# Replacements in a minibinder against a Roadblock/LAMTOR2 domain protein

The starting design is a 74-residue minibinder with two helices and two strands, set against a Roadblock/LAMTOR2 domain-containing protein from Xanthomonadaceae. Each binder strand pairs with a target strand, and the helices lie against the target's first helix and nearby residues. All structures and binding effects here are computed, and none comes from an experiment.

Target sequence: MDDAQDHFIELLAQLIARANRMLADGRSVPPLGLMLMRDGSVEVSIAADAGEDQLPELLDGLQASLSDRAMHEDAVASCIAYADGDGERIIALLENREHWCATALLPVAGDPPAVDGEAITIEDGGLHVFPASH

Starting binder: VFIRERVNRKGGNISEEELEEIEEAEALVIRFLVRRAREEAKKLGIEPKSPAELAAFLIGFVPSLMKKRGEEEQ

Predicted complex (target, then binder):
């Protein structure tokens, strides 16, 4: 339980930092996959050719890639993130190996645009990445 | 196609600027969690008066925002 809180804080911090950097550069936020490792490192997967693939296809690819990575025991938590509402908010699908899950909604506002920490909300999550219990 | 990177905040593979950006984002997330914990405590008639009381309530609150699947769907 405490581990899930720490997992999701780290993943959200890494996500928000990367998103804000891209937004500050005048870029849209592409679909992202983040995997927290047992040693505290985060592996980040970034959609390189989002203009050729549609969002559902990119998300399916991220889920498949992260699910394959999650078969290795050193991966402990994941985040799949994508922009929604023409970039007005970022959706973050959080999950860990113990099957705690949450969906974070990260509104984007301001000039230059950035994640509005005062407006973050949390909703129910789902299982997308880590292998299910037996 | 996905570009893959690996970030370790404790290693030397990120710039000082990137580390500062991550630390700022972490503070933002923590401030959000603290705010939500205080709002929920207020709804329950609980006013944490010390850092220890707030930390204890936060530990109990954040799991209520998350869901553990598998146990409920079995």
């Amino acid at each position: 339980m405490d581990d899930a809180q720490d997992h999701f804080i780290e993943l959200l911090a890494q996500l928000i930092a990367r998103a804000n950097r891209m937004l500050a550069d005048g870029r849209s936020v592409p679909p992202l996959g983040l995997m927290l490792m047992r040693d505290g490192s985060v592996e980040v997967s970034i959609a390189a050719d989002a203009g050729e693939d549609q969002l559902p296809e990119l998300l399916d690819g991220l889920q498949a890639s992260l699910s394959d990575r999650a078969m290795h025991e050193d991966a402990v938590a994941s985040c799949i993130a994508y922009a929604d509402g023409d970039g007005e908010r970022i959706i973050a699908l959080l999950e860990n190996r113990e099957h705690w899950c949450a969906t974070a909604l990260l509104p984007v506002a301001g000039d230059p645009p950035a994640v509005d920490g005062e407006a973050i909300t949390i909703e129910d999550g789902g299982l997308h990445v880590f292998p299910a219990s037996h | 196609v996905f570009i893959r990177e690996r970030v370790n905040r404790k290693g030397g593979n990120i710039s000082e600027e990137e580390l500062e950006e991550i630390e700022e984002a972490e503070a933002l997330v923590i401030r959000f969690l603290v705010r939500r914990a205080r709002e929920e405590a207020k709804k329950l008639g609980i006013e944490p008066k010390s850092p220890a009381e707030l930390a204890a309530f936060l530990i109990g609150f954040v799991p209520s925002l998350m869901k553990k699947r598998g146990e409920e769907e079995q």

The binder's first strand makes backbone hydrogen bonds with target V42, V44 and I46, and its second with target H99 and C101. Its first helix covers a hydrophobic surface including target I9, L12, I16 and I120.

Each step makes replacements in the parent sequence, the best binder so far, and is judged against it. Replacements carry forward only where stated.

## Step 1: K68F

Binder K68, in the second strand, rests against target W100. The predicted effect is neutral. Phenylalanine meets target L127 instead, while contacts with target M1, Q5 and F8 disappear elsewhere, possibly offsetting any gain.

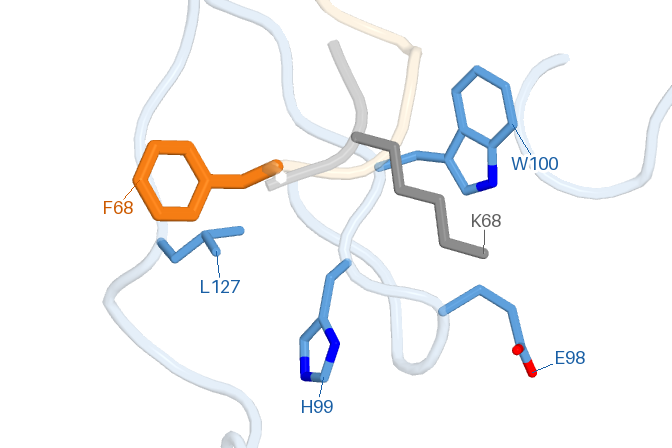
K68F, with the old side chain gray, the new one orange, and target E98, H99, W100 and L127 blue. Each close-up shows one of several predicted models, with close polar atoms joined by dashes; the discussion ignores those that don't recur across predictions.

## Step 2: M66K

Binder M66, just before the second strand, nestles among target A4, F8, W100 and A102. Lysine leaves the prediction about level. It abandons that hydrophobic cluster for target L127, and other contacts shift. New ones with target T121 and I122 may compensate.

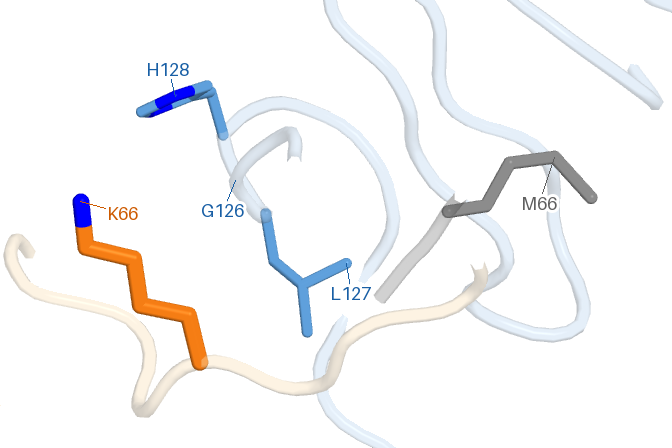
M66K near target G126, L127 and H128, with the old binder overlaid on the new pose.

## Step 3: I30M

In the first helix, binder I30 touches target I9. The predicted effect is negligible. Methionine keeps that contact, suggesting that another sizeable hydrophobic residue serves equally well.

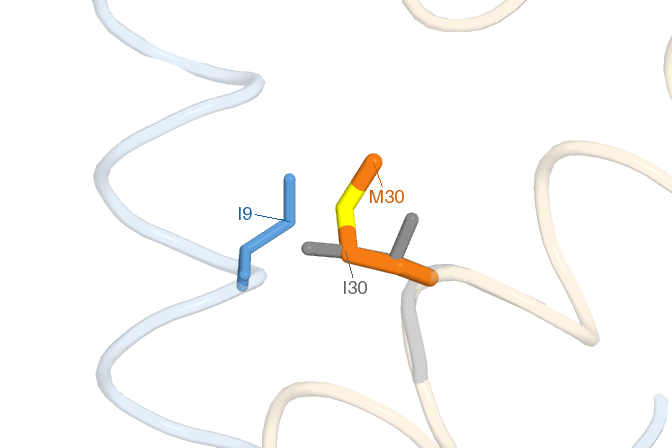
I30M beside target I9.

## Step 4: L33V

One turn along, binder L33 also meets target I9. No clear change is predicted. Valine still reaches it, which may be enough, although binder R69 loses contact with target C101 and G125.

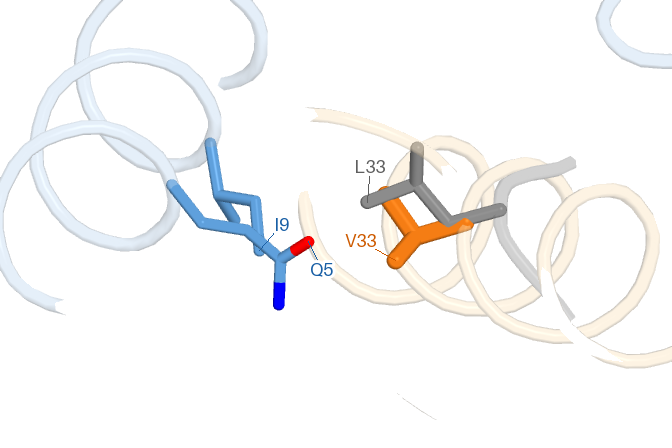
L33V with target Q5 and I9.

## Step 5: P63R

Binder P63, in the second helix, lies against target M1. The predicted effect is strongly positive, and P63R enters the parent sequence. Arginine reaches target W100, and binder M66 gains a contact with target Q5. Arginine pairs well with aromatic rings, and removing proline may also steady the helix; either could explain the gain.

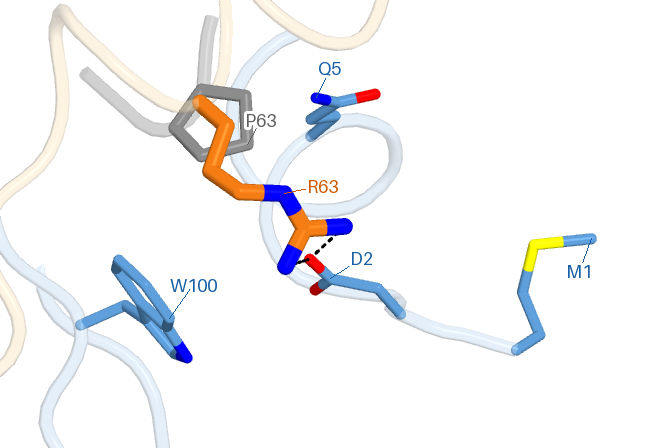
P63R with target M1, D2, Q5 and W100.

## Step 6: R6L

Binder R6, in the first strand, touches target S41 and forms a salt bridge with target E43, but sits near the positive target R69. The replacement is predicted to be neutral. Leucine still leans on target E43, and relief from repulsion may balance the lost bridge.

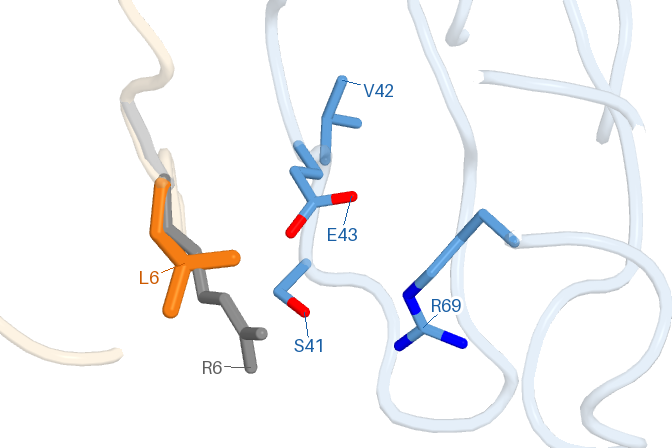
R6L with target S41, E43 and R69.

## Step 7: E26L/K68L/G70P

Binder E26 sits near the like-charged target E10. Binder K68 touches target W100 and hydrogen-bonds to the backbone of target E98, while binder G70 grazes target L127. Together, the replacements have a negative predicted effect. L26 meets target A13 and L68 meets target H99 and W100, but the hydrogen bond goes, as does a salt bridge from binder E18 to target R21. No single replacement can be blamed.

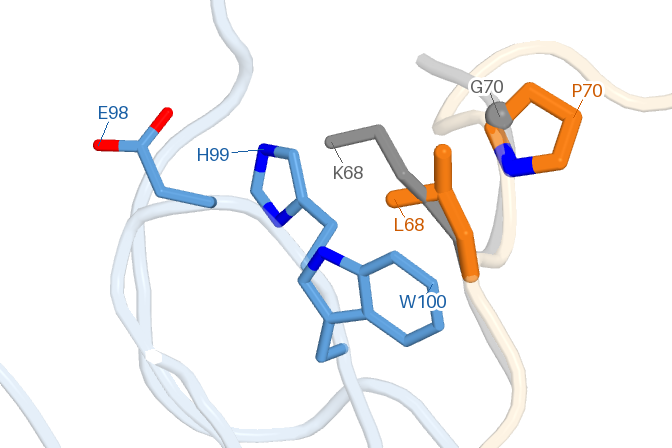
K68L and G70P near target E98, H99 and W100.

## Step 8: E20R/K68L/R69D

Binder E20 has no lasting target contact, and binder K68 engages target E98 and W100. Binder R69 bonds to the backbones of target H99 and G125 and lies against target C101 and L127. Here the predicted effect is strongly negative. D69 retains only target L127, and L68 hardly reaches the target. A loosened second strand is a likely cause, though the replacements are not tested separately.

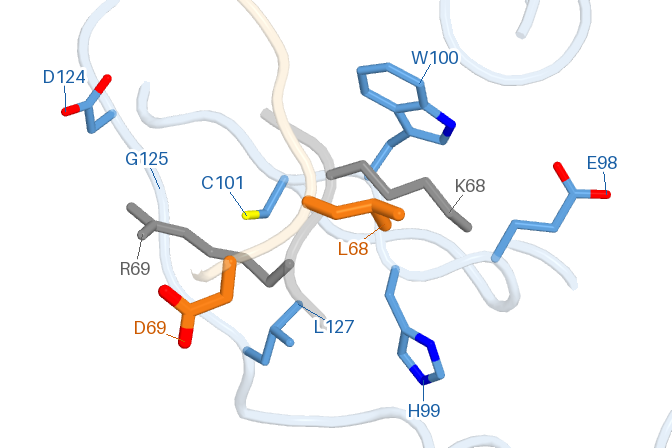
R69D and K68L with target H99, W100, C101, G125 and L127.

## Step 9: E5L/E18D/I22T

Binder E5 and E18 form salt bridges with target R18 and R21 respectively, and binder I22 touches target Q14. The predicted effect comes out negative. L5 keeps its backbone bond to target V44 but loses the bridge, D18 keeps its own, and T22 shifts to target A13. The lost charge pair may matter, as may binder M66 parting from target W100.

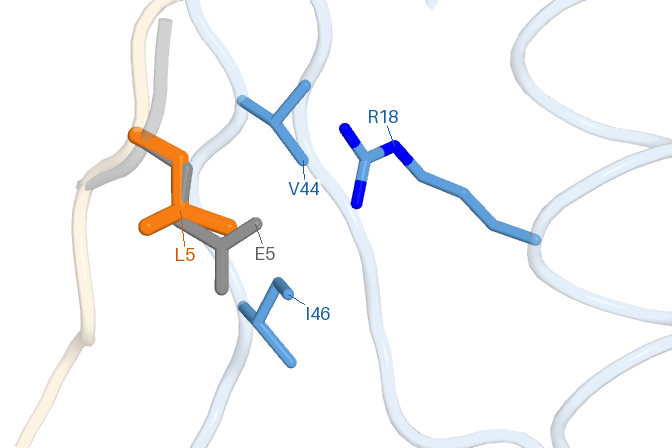
E5L with target R18, V44 and I46.

## Step 10: E21A

Binder E21, in the first helix, pairs with target R21. The prediction hardly moves. Alanine only brushes target A17, and binder E18 also loses its bridge to target R21, so these charge pairs appear dispensable.

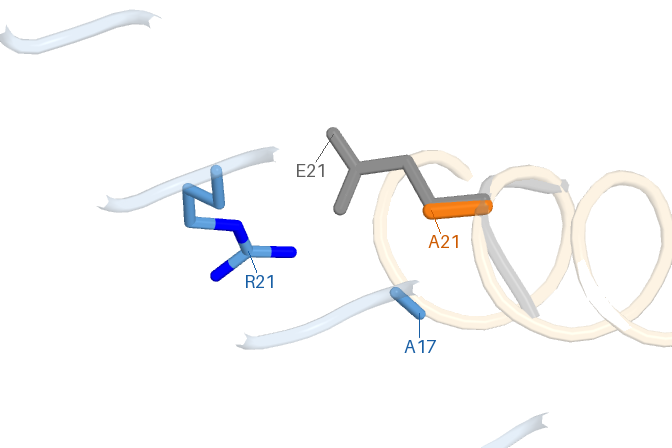
E21A with target A17 and R21.

## Step 11: K68E

Binder K68 contacts target W100 and the backbone of target E98. Reversing its charge has a negative predicted effect. Glutamate stays against the tryptophan but cannot donate the hydrogen bond, and binder R69 loses its bond to target G125. An acid may be unwelcome so near target E98.

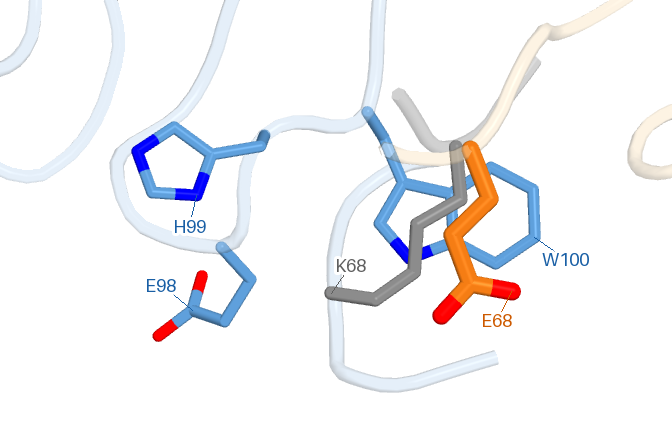
K68E with target E98, H99 and W100.

## Step 12: L33Y

Binder L33 sits against target I9. With tyrosine, the predicted effect is large and negative. That contact persists, so contacts alone do not explain the result. Since valine is tolerated, the larger ring and its hydroxyl may fit poorly.

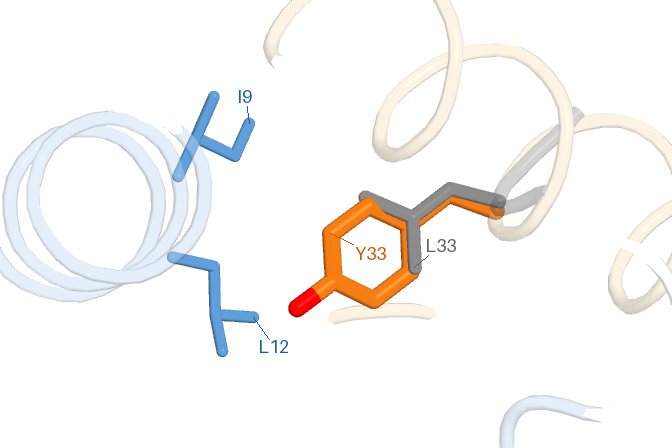
L33Y with target I9 and L12.

## Step 13: F2M/R6W/E71L

Binder F2 lies among target I46, A47, G61 and L62, binder R6 pairs with target E43, and binder E71 skims target A132 and S133. Overall, the predicted effect is neutral. M2 loses target I46, W6 rests on target M37 and E43, and L71 reaches target L127 and A132. Gains and losses may cancel.

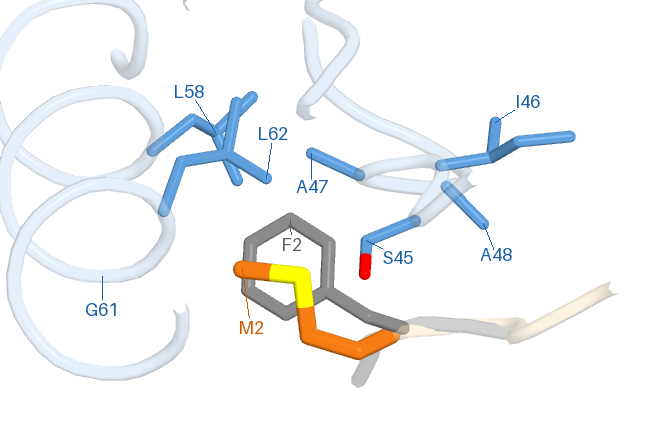
F2M with target I46, A47, G61 and L62.

## Step 14: K68F

This replacement returns with P63R now present and binder K68 contacting target E98 and W100. Again, little change is predicted. Phenylalanine lies against target H99 and W100, where aromatic packing may repay the lost hydrogen bond.

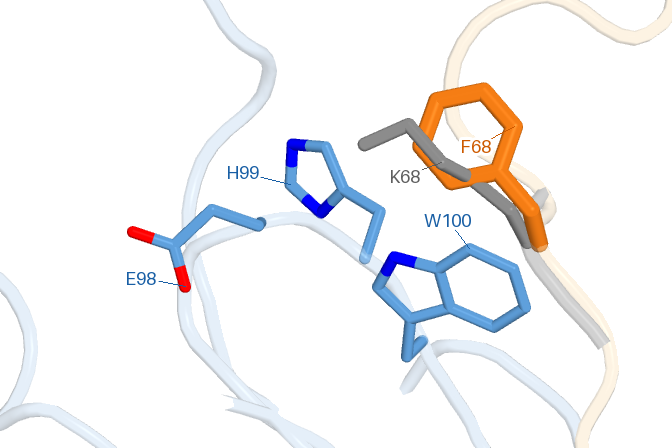
K68F with target E98, H99 and W100.

## Step 15: I30S

In the current parent sequence, binder I30 only grazes target I9. Serine gives a negative predicted effect. Its contact is similarly faint, and binder M66 loses target Q5. Given that methionine is tolerated, hydrophobic bulk here may support the binder's own fold.

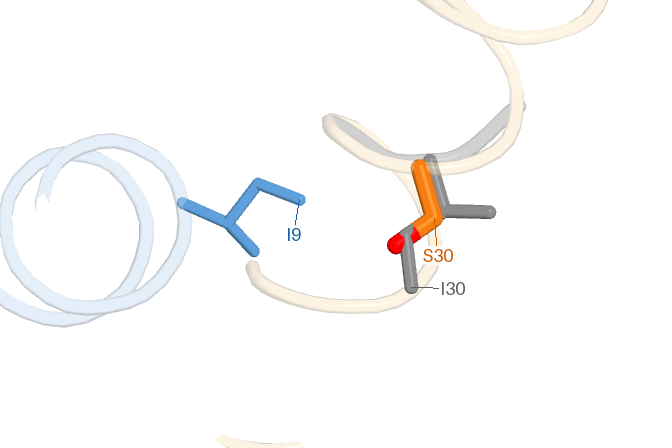
I30S beside target I9.

## Step 16: F2L

Binder F2 covers target I46, A47, G61 and L62. The predicted effect is negligible. Leucine retains target A47 and L62, and binder R4 picks up target S45, so a ring seems unnecessary.

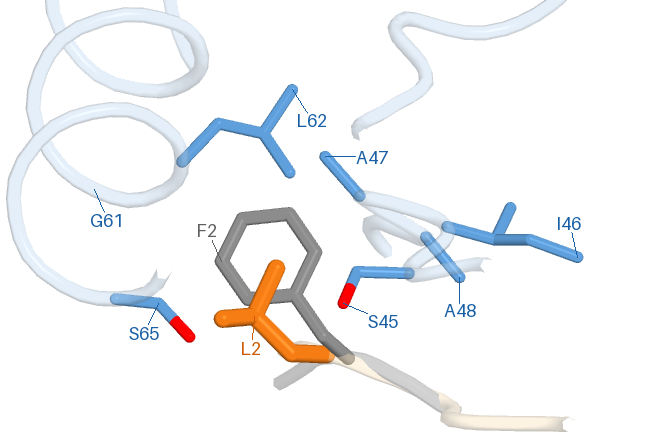
F2L with target I46, A47, G61 and L62.

## Step 17: I3M

Binder I3 pairs through its backbone with target I46 and touches target A48. Methionine is predicted to make little difference. Only the backbone bond survives, suggesting that it matters more than the side-chain contact.

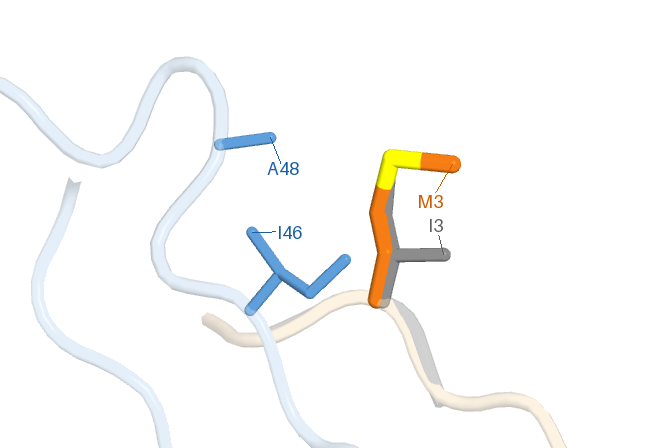
I3M with target I46 and A48.

## Step 18: V1P/I59T/G70P

The backbones of binder V1 and I59 hydrogen-bond to target A48 and Q5 respectively, and binder G70 brushes target L127. The predicted effect is positive, and all three replacements join the parent sequence. P1 keeps its bond and adds contact with target D49, T59 only skims target D2 and Q5, and P70 has no lasting contact. The prolines may stiffen the binder's ends, but credit belongs to the set.

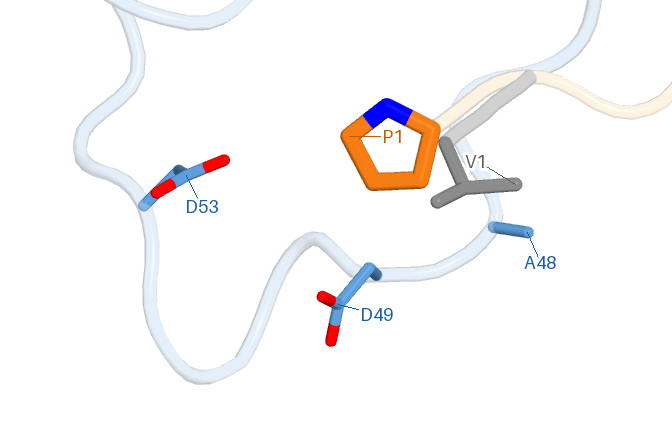
V1P with target A48, D49 and D53.

## Step 19: V7L/L28S/R35Q

Binder V7 pairs with the backbone of target V42, and binder L28 touches target G117. Binder R35 holds target E118 by a salt bridge and a hydrogen bond. For this combination, the predicted effect is negative. L7 and S28 keep their contacts, but Q35 lets go and binder V29 loses target I9. Binder R31 takes over the bridge to target E118, apparently without making up for the combined changes.

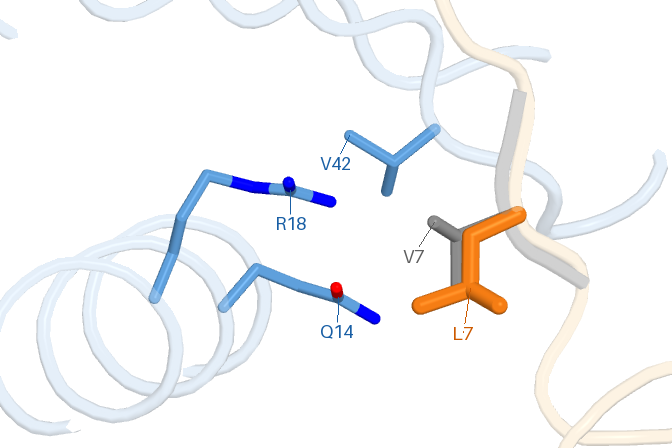
V7L with target Q14, R18 and V42.

## The resulting design: V1P/I59T/P63R/G70P

The best design comes from step 18. Its predicted effect relative to the start is strongly positive, and its interface is modelled with confidence.

Final binder: PFIRERVNRKGGNISEEELEEIEEAEALVIRFLVRRAREEAKKLGIEPKSPAELAAFLTGFVRSLMKKRPEEEQ

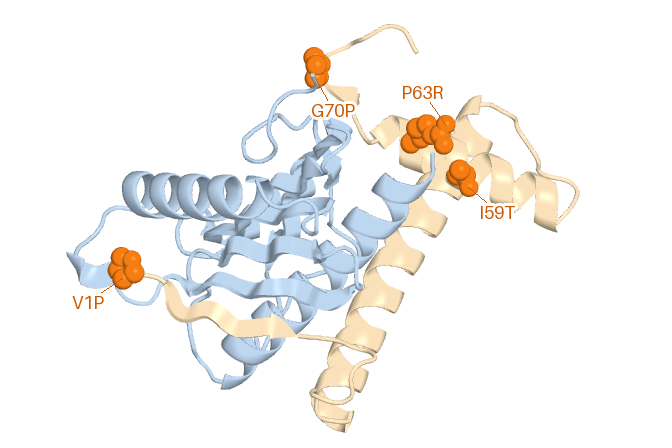
The final complex, with the target pale blue, the binder pale orange and the replaced side chains as orange spheres.

## What this target wants from a binder

The predictions favor strand pairing on both sides of a hydrophobic helical contact. Binder positions 1, 3, 5 and 7 supply backbone bonds on one side, and 67 and 69 on the other. Between them, binder A25, V29, F32 and L33 cover nonpolar target surface. The clearest single gain is arginine in place of proline at binder position 63, beside target W100, with a further gain from V1P/I59T/G70P together.

On the binder, they favor a hydrophobic residue at 2, isoleucine or methionine at 30, leucine or valine at 33, and lysine or phenylalanine at 68. Binder E5, R35 and R69 seem worth keeping, though that evidence comes only from combined replacements. Positions 3, 6, 21 and 66 tolerate the alternatives tried. The predictions argue against serine at 30, glutamate at 68 and especially tyrosine at 33, as well as combinations that loosen the second strand.